Scientist: How can a small protein grip a helical surface that mixes oily side chains with charged ones that prefer water? The target is TsaE, a tRNA threonylcarbamoyladenosine biosynthesis protein from Campylobacterota: MSKEIRASLSELDKVVSYLEETLPANAIVFLRGDLAAGKTTLTQAIAKARGVEGEVTSPTFSLQHCYGEDLCHYDLYRLEHEEFMQMGLFEEFEKPGWHMVEWGSDALKAFLEGVGYNVAIVEITPHDQRRIYRIET

The starting design is an 82-residue minibinder: NEEEDEKEEEKDKKELRGAIEIFLDAFMKFDELREKRAAGKEVDEEEYEEAEKEYRKSYRRARRRYRIYRRRRRIRERRRRQ

Co-folded model of the target and the binder:
């Protein structure tokens, strides 16, 4: 299923509401597009809508930034990797909630779907003074 | 006992990690060849077929190792809570 939502920063609640209505309680969401600030802004908007005011740093997985118990954000760009970090990533994905992933490769997506995870894509692109959110579930 | 469970878990993690790394490498190689062909560039047919074969083989192996890992981890976690 595919959806396109055009929203300014002040209208992000439209995107958040759609995701809350569409995604299951446990989901992996790949964030794509050219606007890195837009990816983080979406996660923060979701956290705000859930009443979470700030990030809780993970003591054991430095790629991960969590907002409450059910929302975590991962930036895989700097995955230089050691095998242990990739292993720790899969353990984190088994925890309940939404896992918002920047820089998730097509290989990682194919693997996660093949082993039974729900993986959605949110692609964020600029459009005039707004952004287009293309959501694939 | 807990020490044996921890040793088994570390072995399971190591085996899974190795399989996933092989898959990710194979996927990247095959995907590169697919992109070349889609762009209209010539791709050695034997190289393409070999990369596809390794991609599919490594995918099945990694998927199987992951399922085993998850099952054993769940069993060990249940024991610790009891």
């Amino acid at each position: 299923m595919s959806k396109e939502i055009r929203a300014s920063l002040s209208e992000l609640d439209k995107v958040v509401s759609y995701l809350e209505e569409t995604l299951p309680a446990n989901a992996i969401v790949f964030l794509r597009g050219d606007l890195a600030a837009g990816k983080t802004t979406l996660t923060q908007a979701i956290a705000k809508a859930r009443g979470v005011e700030g990030e809780v740093t993970s003591p054991t997985f430095s790629l991960q930034h969590c907002y409450g118990e059910d929302l975590c954000h991962y930036d895989l760009y700097r995955l230089e990797h050691e095998e242990f970090m990739q292993m720790g990533l899969f353990e984190e994905f088994e925890k309940p909630g939404w896992h918002m992933v920047e820089w998730g490769s097509d290989a990682l997506k194919a693997f996660l779907e093949g082993v039974g995870y729900n993986v959605a894509i949110v692609e964020i692109t600029p459009h005039d003074q707004r952004r287009i959110y293309r959501i694939e579930t | 006992n807990e020490e044996e469970d921890e040793k088994e878990e570390e072995k399971d993690k190591k085996e899974l990690r190795g399989a996933i790394e092989i898959f990710l490498d194979a996927f990247m190689k095959f995907d590169e060849l697919r992109e070349k062909r889609a762009a209209g560039k010539e791709v050695d047919e034997e190289e393409y077929e070999e990369a596809e074969k390794e991609y599919r083989k490594s995918y099945r192996r990694a998927r199987r190792r992951y399922r085993i890992y998850r099952r054993r981890r769940r069993i060990r976690e249940r024991r610790r809570r009891q």

Colleague: All structures and outcomes here are computed, with no experiment behind them. Each mutant changes the running best binder and is compared with it.

Scientist: Do glutamate 21 to glutamine, serine 58 to histidine and arginine 63 to serine make the binder stick better?

Colleague: No, predicted binding worsens, and no reliable pose emerges. Only Arg63, on the binder's second helix, had steady contacts, touching target Val115 and hydrogen-bonding to Gly114's backbone, so its loss may matter.

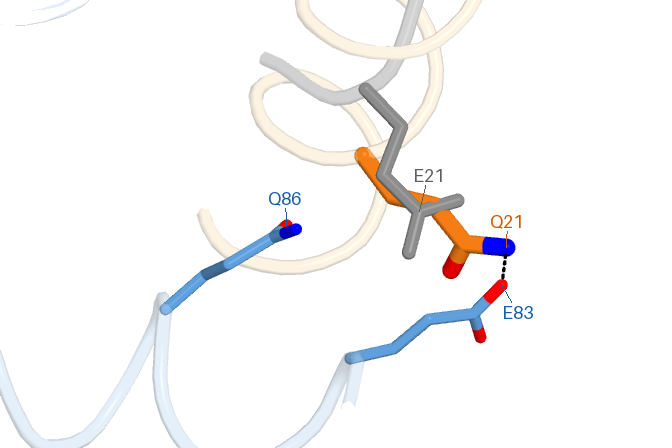
Glutamate 21 to glutamine near target Glu83 and Gln86, with the old side chain gray, the new orange and target residues blue. Dashes in these pictures mark polar contacts in a single prediction; a bond that most other predictions lack is treated as absent in the text.

Scientist: With isoleucine 20 to leucine and arginine 70 to asparagine, would it hold more firmly?

Colleague: No, about as firmly in the prediction, so neither is kept. On the first helix, Leu20 retains target Phe90 and Phe111 and adds Met85, while the second helix loses Arg70's salt bridge to target Glu94. The effects may cancel.

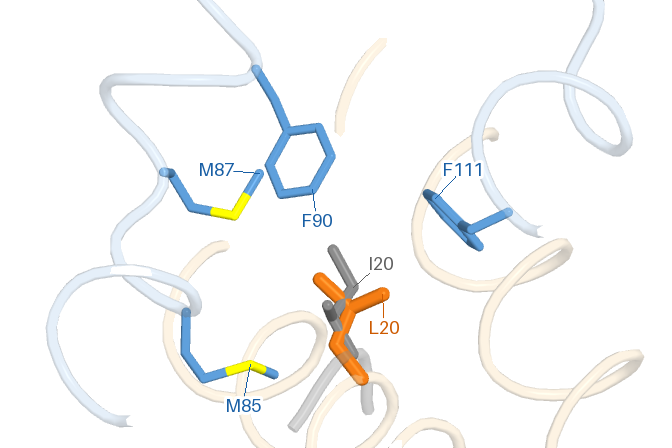
Isoleucine 20 to leucine, with target Met85, Phe90 and Phe111.

Scientist: Do phenylalanine 27 to tryptophan and alanine 62 to lysine sacrifice binding strength?

Colleague: Yes, predicted strength drops, and the pose is uncertain. Phe27 lay against target Asp106 and Ala107, and Ala62 against target Phe111. Larger replacements may not fit.

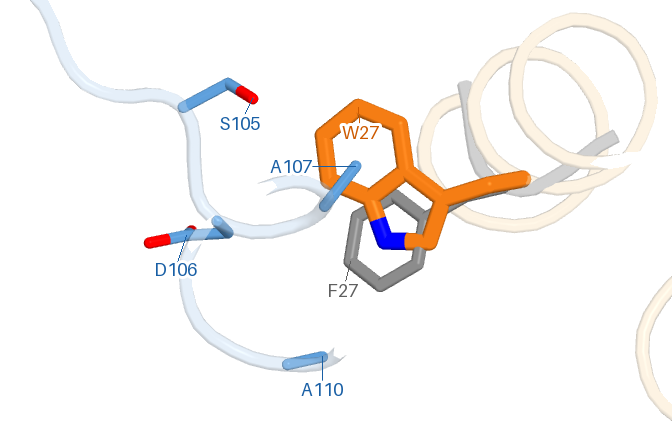
Phenylalanine 27 to tryptophan, overlaid on the earlier pose, with target Asp106 and Ala107.

Scientist: Does leucine 24 to phenylalanine improve binding?

Colleague: Yes, predicted binding improves greatly, making this the running best. Leu24, on the first helix, touched only target Ala107; the ring also reaches Met85 and Leu108, probably filling a hydrophobic space more completely. Binder Tyr59 gains contact with target Ala110 too.

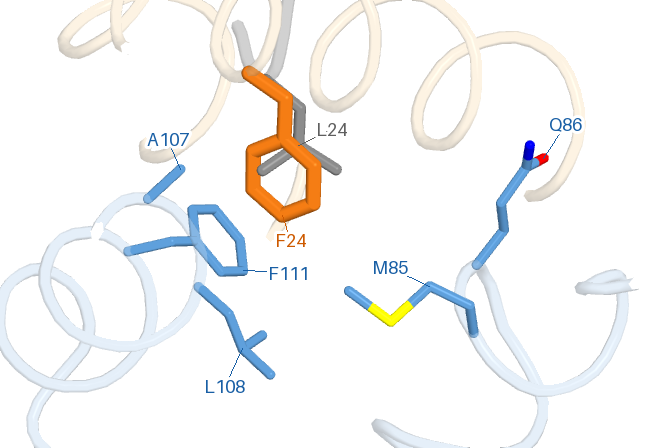
Leucine 24 to phenylalanine, with target Met85, Ala107 and Leu108.

Scientist: Would glutamate 21 to aspartate, phenylalanine 23 to tyrosine and arginine 70 to aspartate give a firmer hold?

Colleague: No, a far weaker one is predicted, with no dependable pose. Asp70 may repel target Glu94, which arginine paired with, and Tyr23 could bring a polar hydroxyl toward target Phe111.

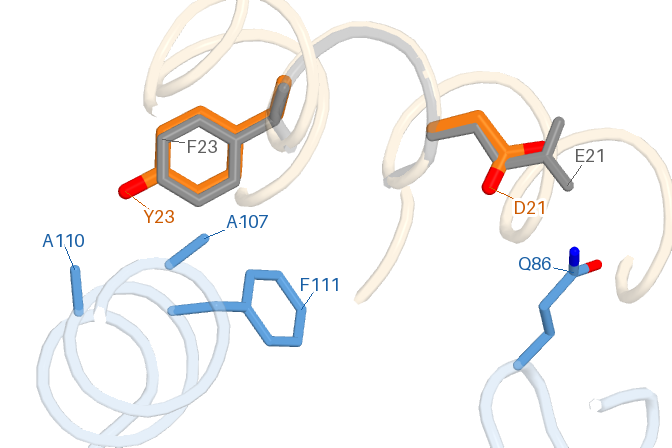
Phenylalanine 23 to tyrosine and glutamate 21 to aspartate, overlaid on the earlier pose, with target Gln86 and Phe111.

Scientist: Do lysine 13 to leucine, glutamate 21 to lysine and arginine 67 to proline cost strength?

Colleague: Yes, predicted strength falls sharply. Lys21 pairs with target Glu82 and touches Met85, but Lys13's salt bridge to target Glu91 disappears, as does binder Phe27's contact with target Ala110. Proline may also distort the second helix.

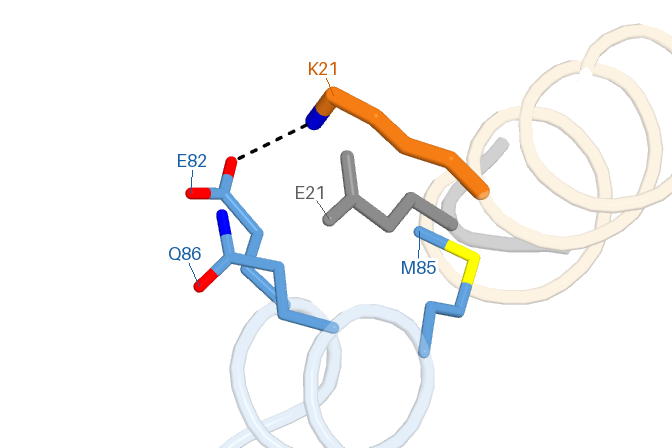
Glutamate 21 to lysine, with target Glu82 and Met85.

Scientist: Do isoleucine 20 to phenylalanine and tyrosine 59 to aspartate help it stick?

Colleague: No, modelled binding is far worse and the placement unclear. Phe20 may crowd target Phe90 and Phe111, while aspartate lacks the ring that covered target Ala110 and Gly114.

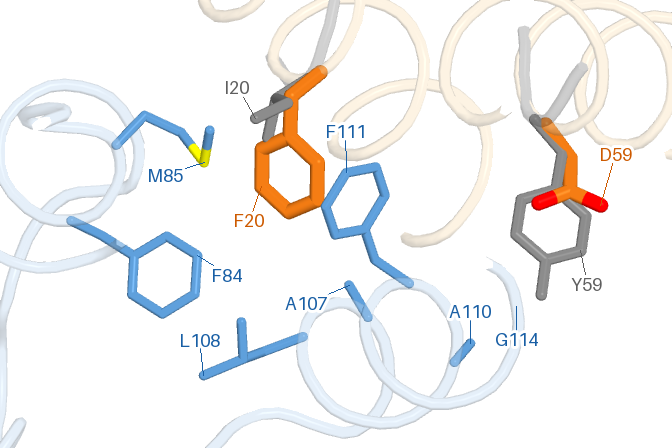
Isoleucine 20 to phenylalanine and tyrosine 59 to aspartate, with target Ala110, Phe111 and Gly114.

Scientist: Would arginine 17 to glutamine and phenylalanine 23 to isoleucine tighten the grip?

Colleague: No, the predicted grip is much looser, without a settled pose. Arg17 only grazed target Gln86, so removing Phe23's ring from target Phe111 seems the likelier cause.

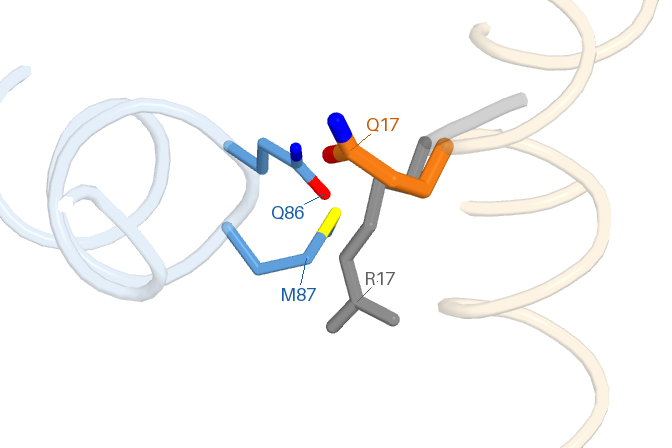
Arginine 17 to glutamine, overlaid on the earlier pose, with target Gln86 and Met87.

Scientist: Do phenylalanine 23 to aspartate, tyrosine 59 to phenylalanine and arginine 63 to asparagine sacrifice strength?

Colleague: Yes, a large loss is predicted, with no trustworthy pose. Aspartate probably suits target Phe111 poorly. Phe59 also lacks the hydroxyl for hydrogen bonding to target Ala110's backbone, and Asn63 may fall short of target Val115.

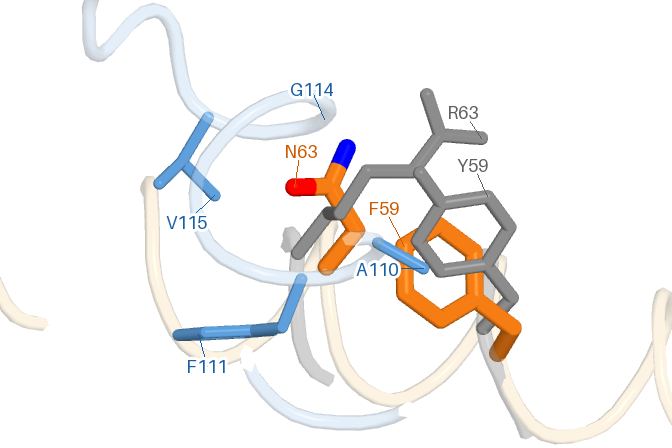
Tyrosine 59 to phenylalanine and arginine 63 to asparagine, overlaid on the earlier pose, with target Ala110 and Val115.

Scientist: Do phenylalanine 24 to tryptophan and arginine 67 to tyrosine improve binding?

Colleague: No, computed binding is far worse and the pose unresolved. Arg67 merely brushed target Gly114, so tryptophan may simply be too bulky beside target Ala107 and Leu108.

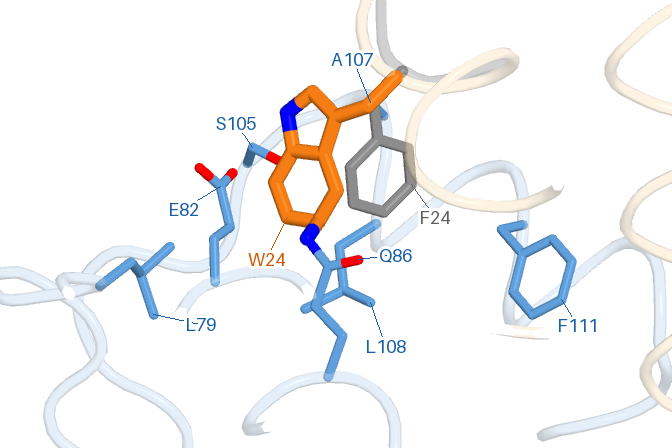
Phenylalanine 24 to tryptophan, with target Ala107 and Leu108.

Scientist: With leucine 16 to valine, phenylalanine 27 to glutamine and arginine 70 to lysine, would it hold more firmly?

Colleague: No, far less firmly in the prediction. Val16 keeps target Met87, and Lys70 keeps the salt bridge to target Glu94 but loses the packing. Gln27 gives up target Asp106 and Ala110. Binder Tyr59 also loses packing and Tyr66 a hydrogen bond, so small losses may accumulate.

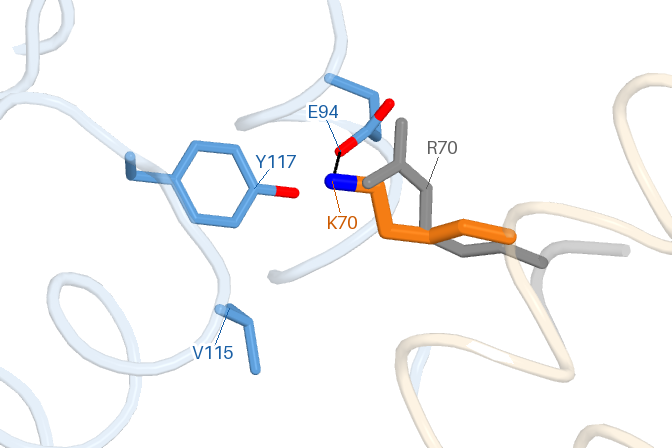
Arginine 70 to lysine, with target Glu94.

Scientist: Do lysine 14 to arginine and arginine 17 to tyrosine cost strength?

Colleague: No, predicted strength improves, and both first-helix mutations join the running best. Tyr17 nestles against target Phe84, Met85 and Phe90 and hydrogen-bonds to Glu91 and Leu89's backbone, while Arg14 skims target Met85. A ring with a polar tip seems to suit this mixed patch, though neither mutation is tested alone. Binder Phe24 loses its contact with target Met85.

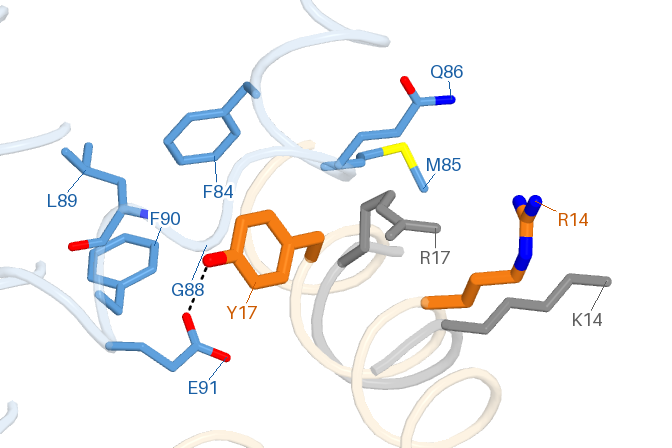
Arginine 17 to tyrosine and lysine 14 to arginine, with target Phe84, Met85, Phe90 and Glu91.

Scientist: Does phenylalanine 24 to leucine make it stick better?

Colleague: No, predicted binding worsens. Phe24 now touches target Phe84, Ala107 and Leu108, whereas leucine reaches only Ala107, again suggesting the ring fills this space better.

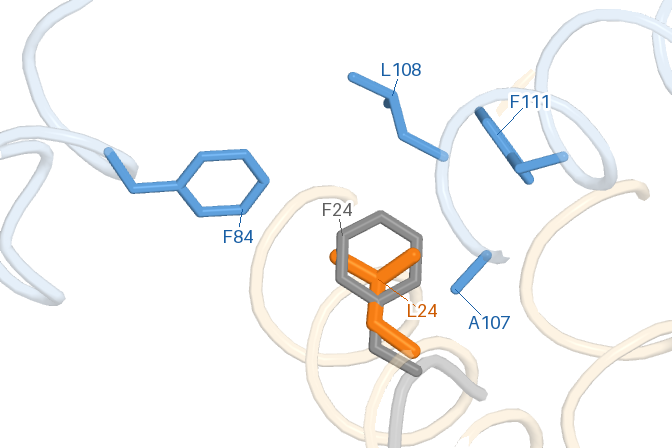
Phenylalanine 24 to leucine, with target Phe84, Ala107 and Leu108.

Scientist: Would glutamate 21 to arginine, phenylalanine 24 to arginine and tyrosine 66 to phenylalanine give a firmer hold?

Colleague: No, a much weaker one is expected, with no convincing pose. Arg24 would put charge in a hydrophobic spot, and Phe66 cannot keep tyrosine's hydrogen bond to target Tyr117.

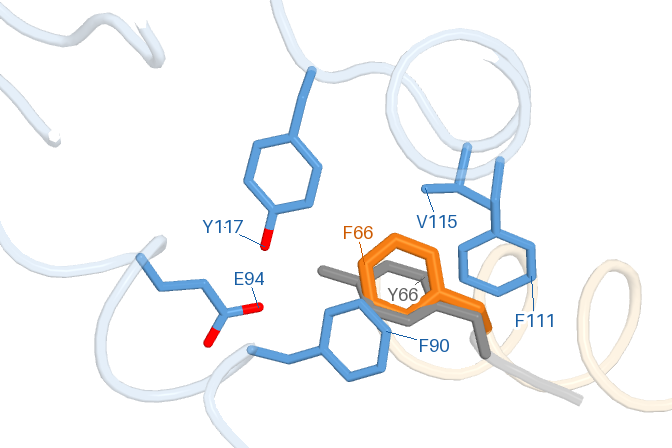
Tyrosine 66 to phenylalanine, with target Phe111, Val115 and Tyr117.

Scientist: Do isoleucine 20 to valine, glutamate 21 to leucine and tyrosine 59 to phenylalanine sacrifice strength?

Colleague: No, predicted strength rises, and all three carry forward. Val20 keeps isoleucine's partners. Leu21 trades a hydrogen bond to target His81 for wider packing across His81, Phe84 and Met85, and Phe59 leaves target Ala110 for Phe111. Added hydrophobic burial plausibly explains the joint gain.

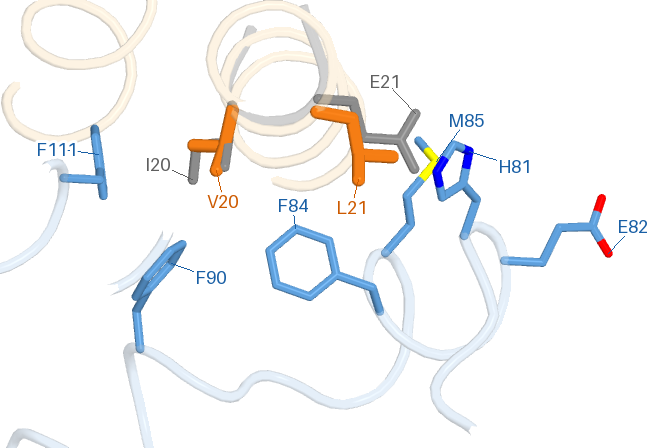
Isoleucine 20 to valine and glutamate 21 to leucine, with target His81, Phe84, Met85 and Phe90.

Scientist: Do lysine 13 to threonine, phenylalanine 24 to tryptophan and tyrosine 66 to leucine improve binding?

Colleague: No, modelled binding is far worse and the pose doubtful. Tryptophan may again be oversized. Thr13 may miss target Gln86's backbone, and Leu66 lacks the hydroxyl that bonded to target Tyr117.

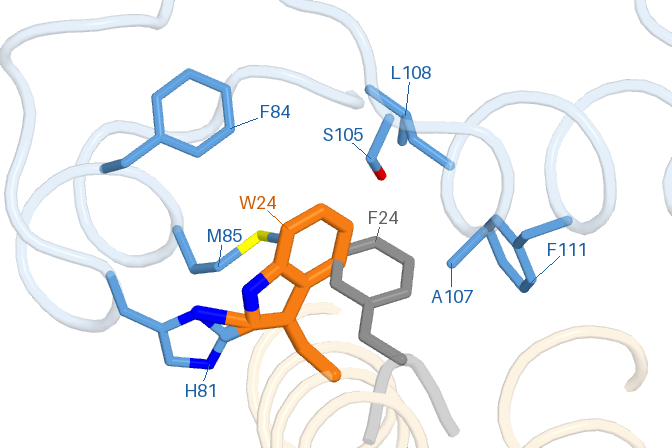
Phenylalanine 24 to tryptophan, with target Phe84, Ala107 and Leu108.

Scientist: Would tyrosine 17 to histidine, phenylalanine 23 to glycine and arginine 63 to lysine tighten the grip?

Colleague: No, the predicted grip is far looser, and the binder shifts. Lys63 still meets target Val115, but His17 loses tyrosine's hydrogen bonds and much of its packing. Gly23 hardly reaches target Phe111 and may destabilize its own helix.

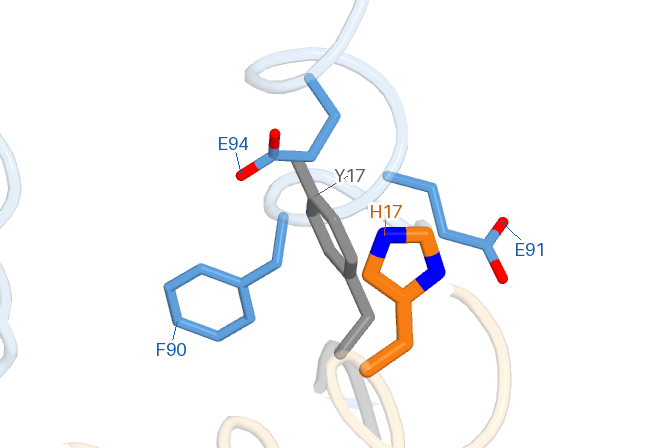
Tyrosine 17 to histidine, with the old binder overlaid on the new pose beside target Phe90 and Glu91.

Scientist: Which design is best overall?

Colleague: The one carrying Arg14, Tyr17, Val20, Leu21, Phe24 and Phe59, predicted to bind far better than the start, with a confidently modelled interface: NEEEDEKEEEKDKRELYGAVLIFFDAFMKFDELREKRAAGKEVDEEEYEEAEKEYRKSFRRARRRYRIYRRRRRIRERRRRQ

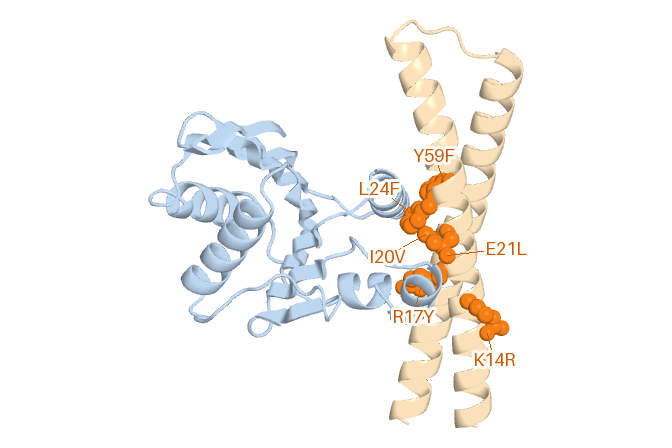
The final complex, with the target pale blue, the binder pale orange and side chains differing from the start as orange spheres.

Scientist: So what does this target want?

Colleague: The predictions favor a hydrophobic face over target Phe84, Met85, Phe90 and Phe111. On the binder, that means aliphatic side chains at 20 and 21, phenylalanines at 23, 24, 27 and 59, and tyrosines that both pack and hydrogen-bond at 17 and 66. Binder Arg70 and Arg73 complement target Glu94. Only Phe24's benefit is isolated; the rest is inferred from contacts and combined mutations.

They disfavor leucine at 24 and, less certainly, tryptophan or charge there, replacing Phe23, acids at 59 or 70, and proline or glycine within the helices.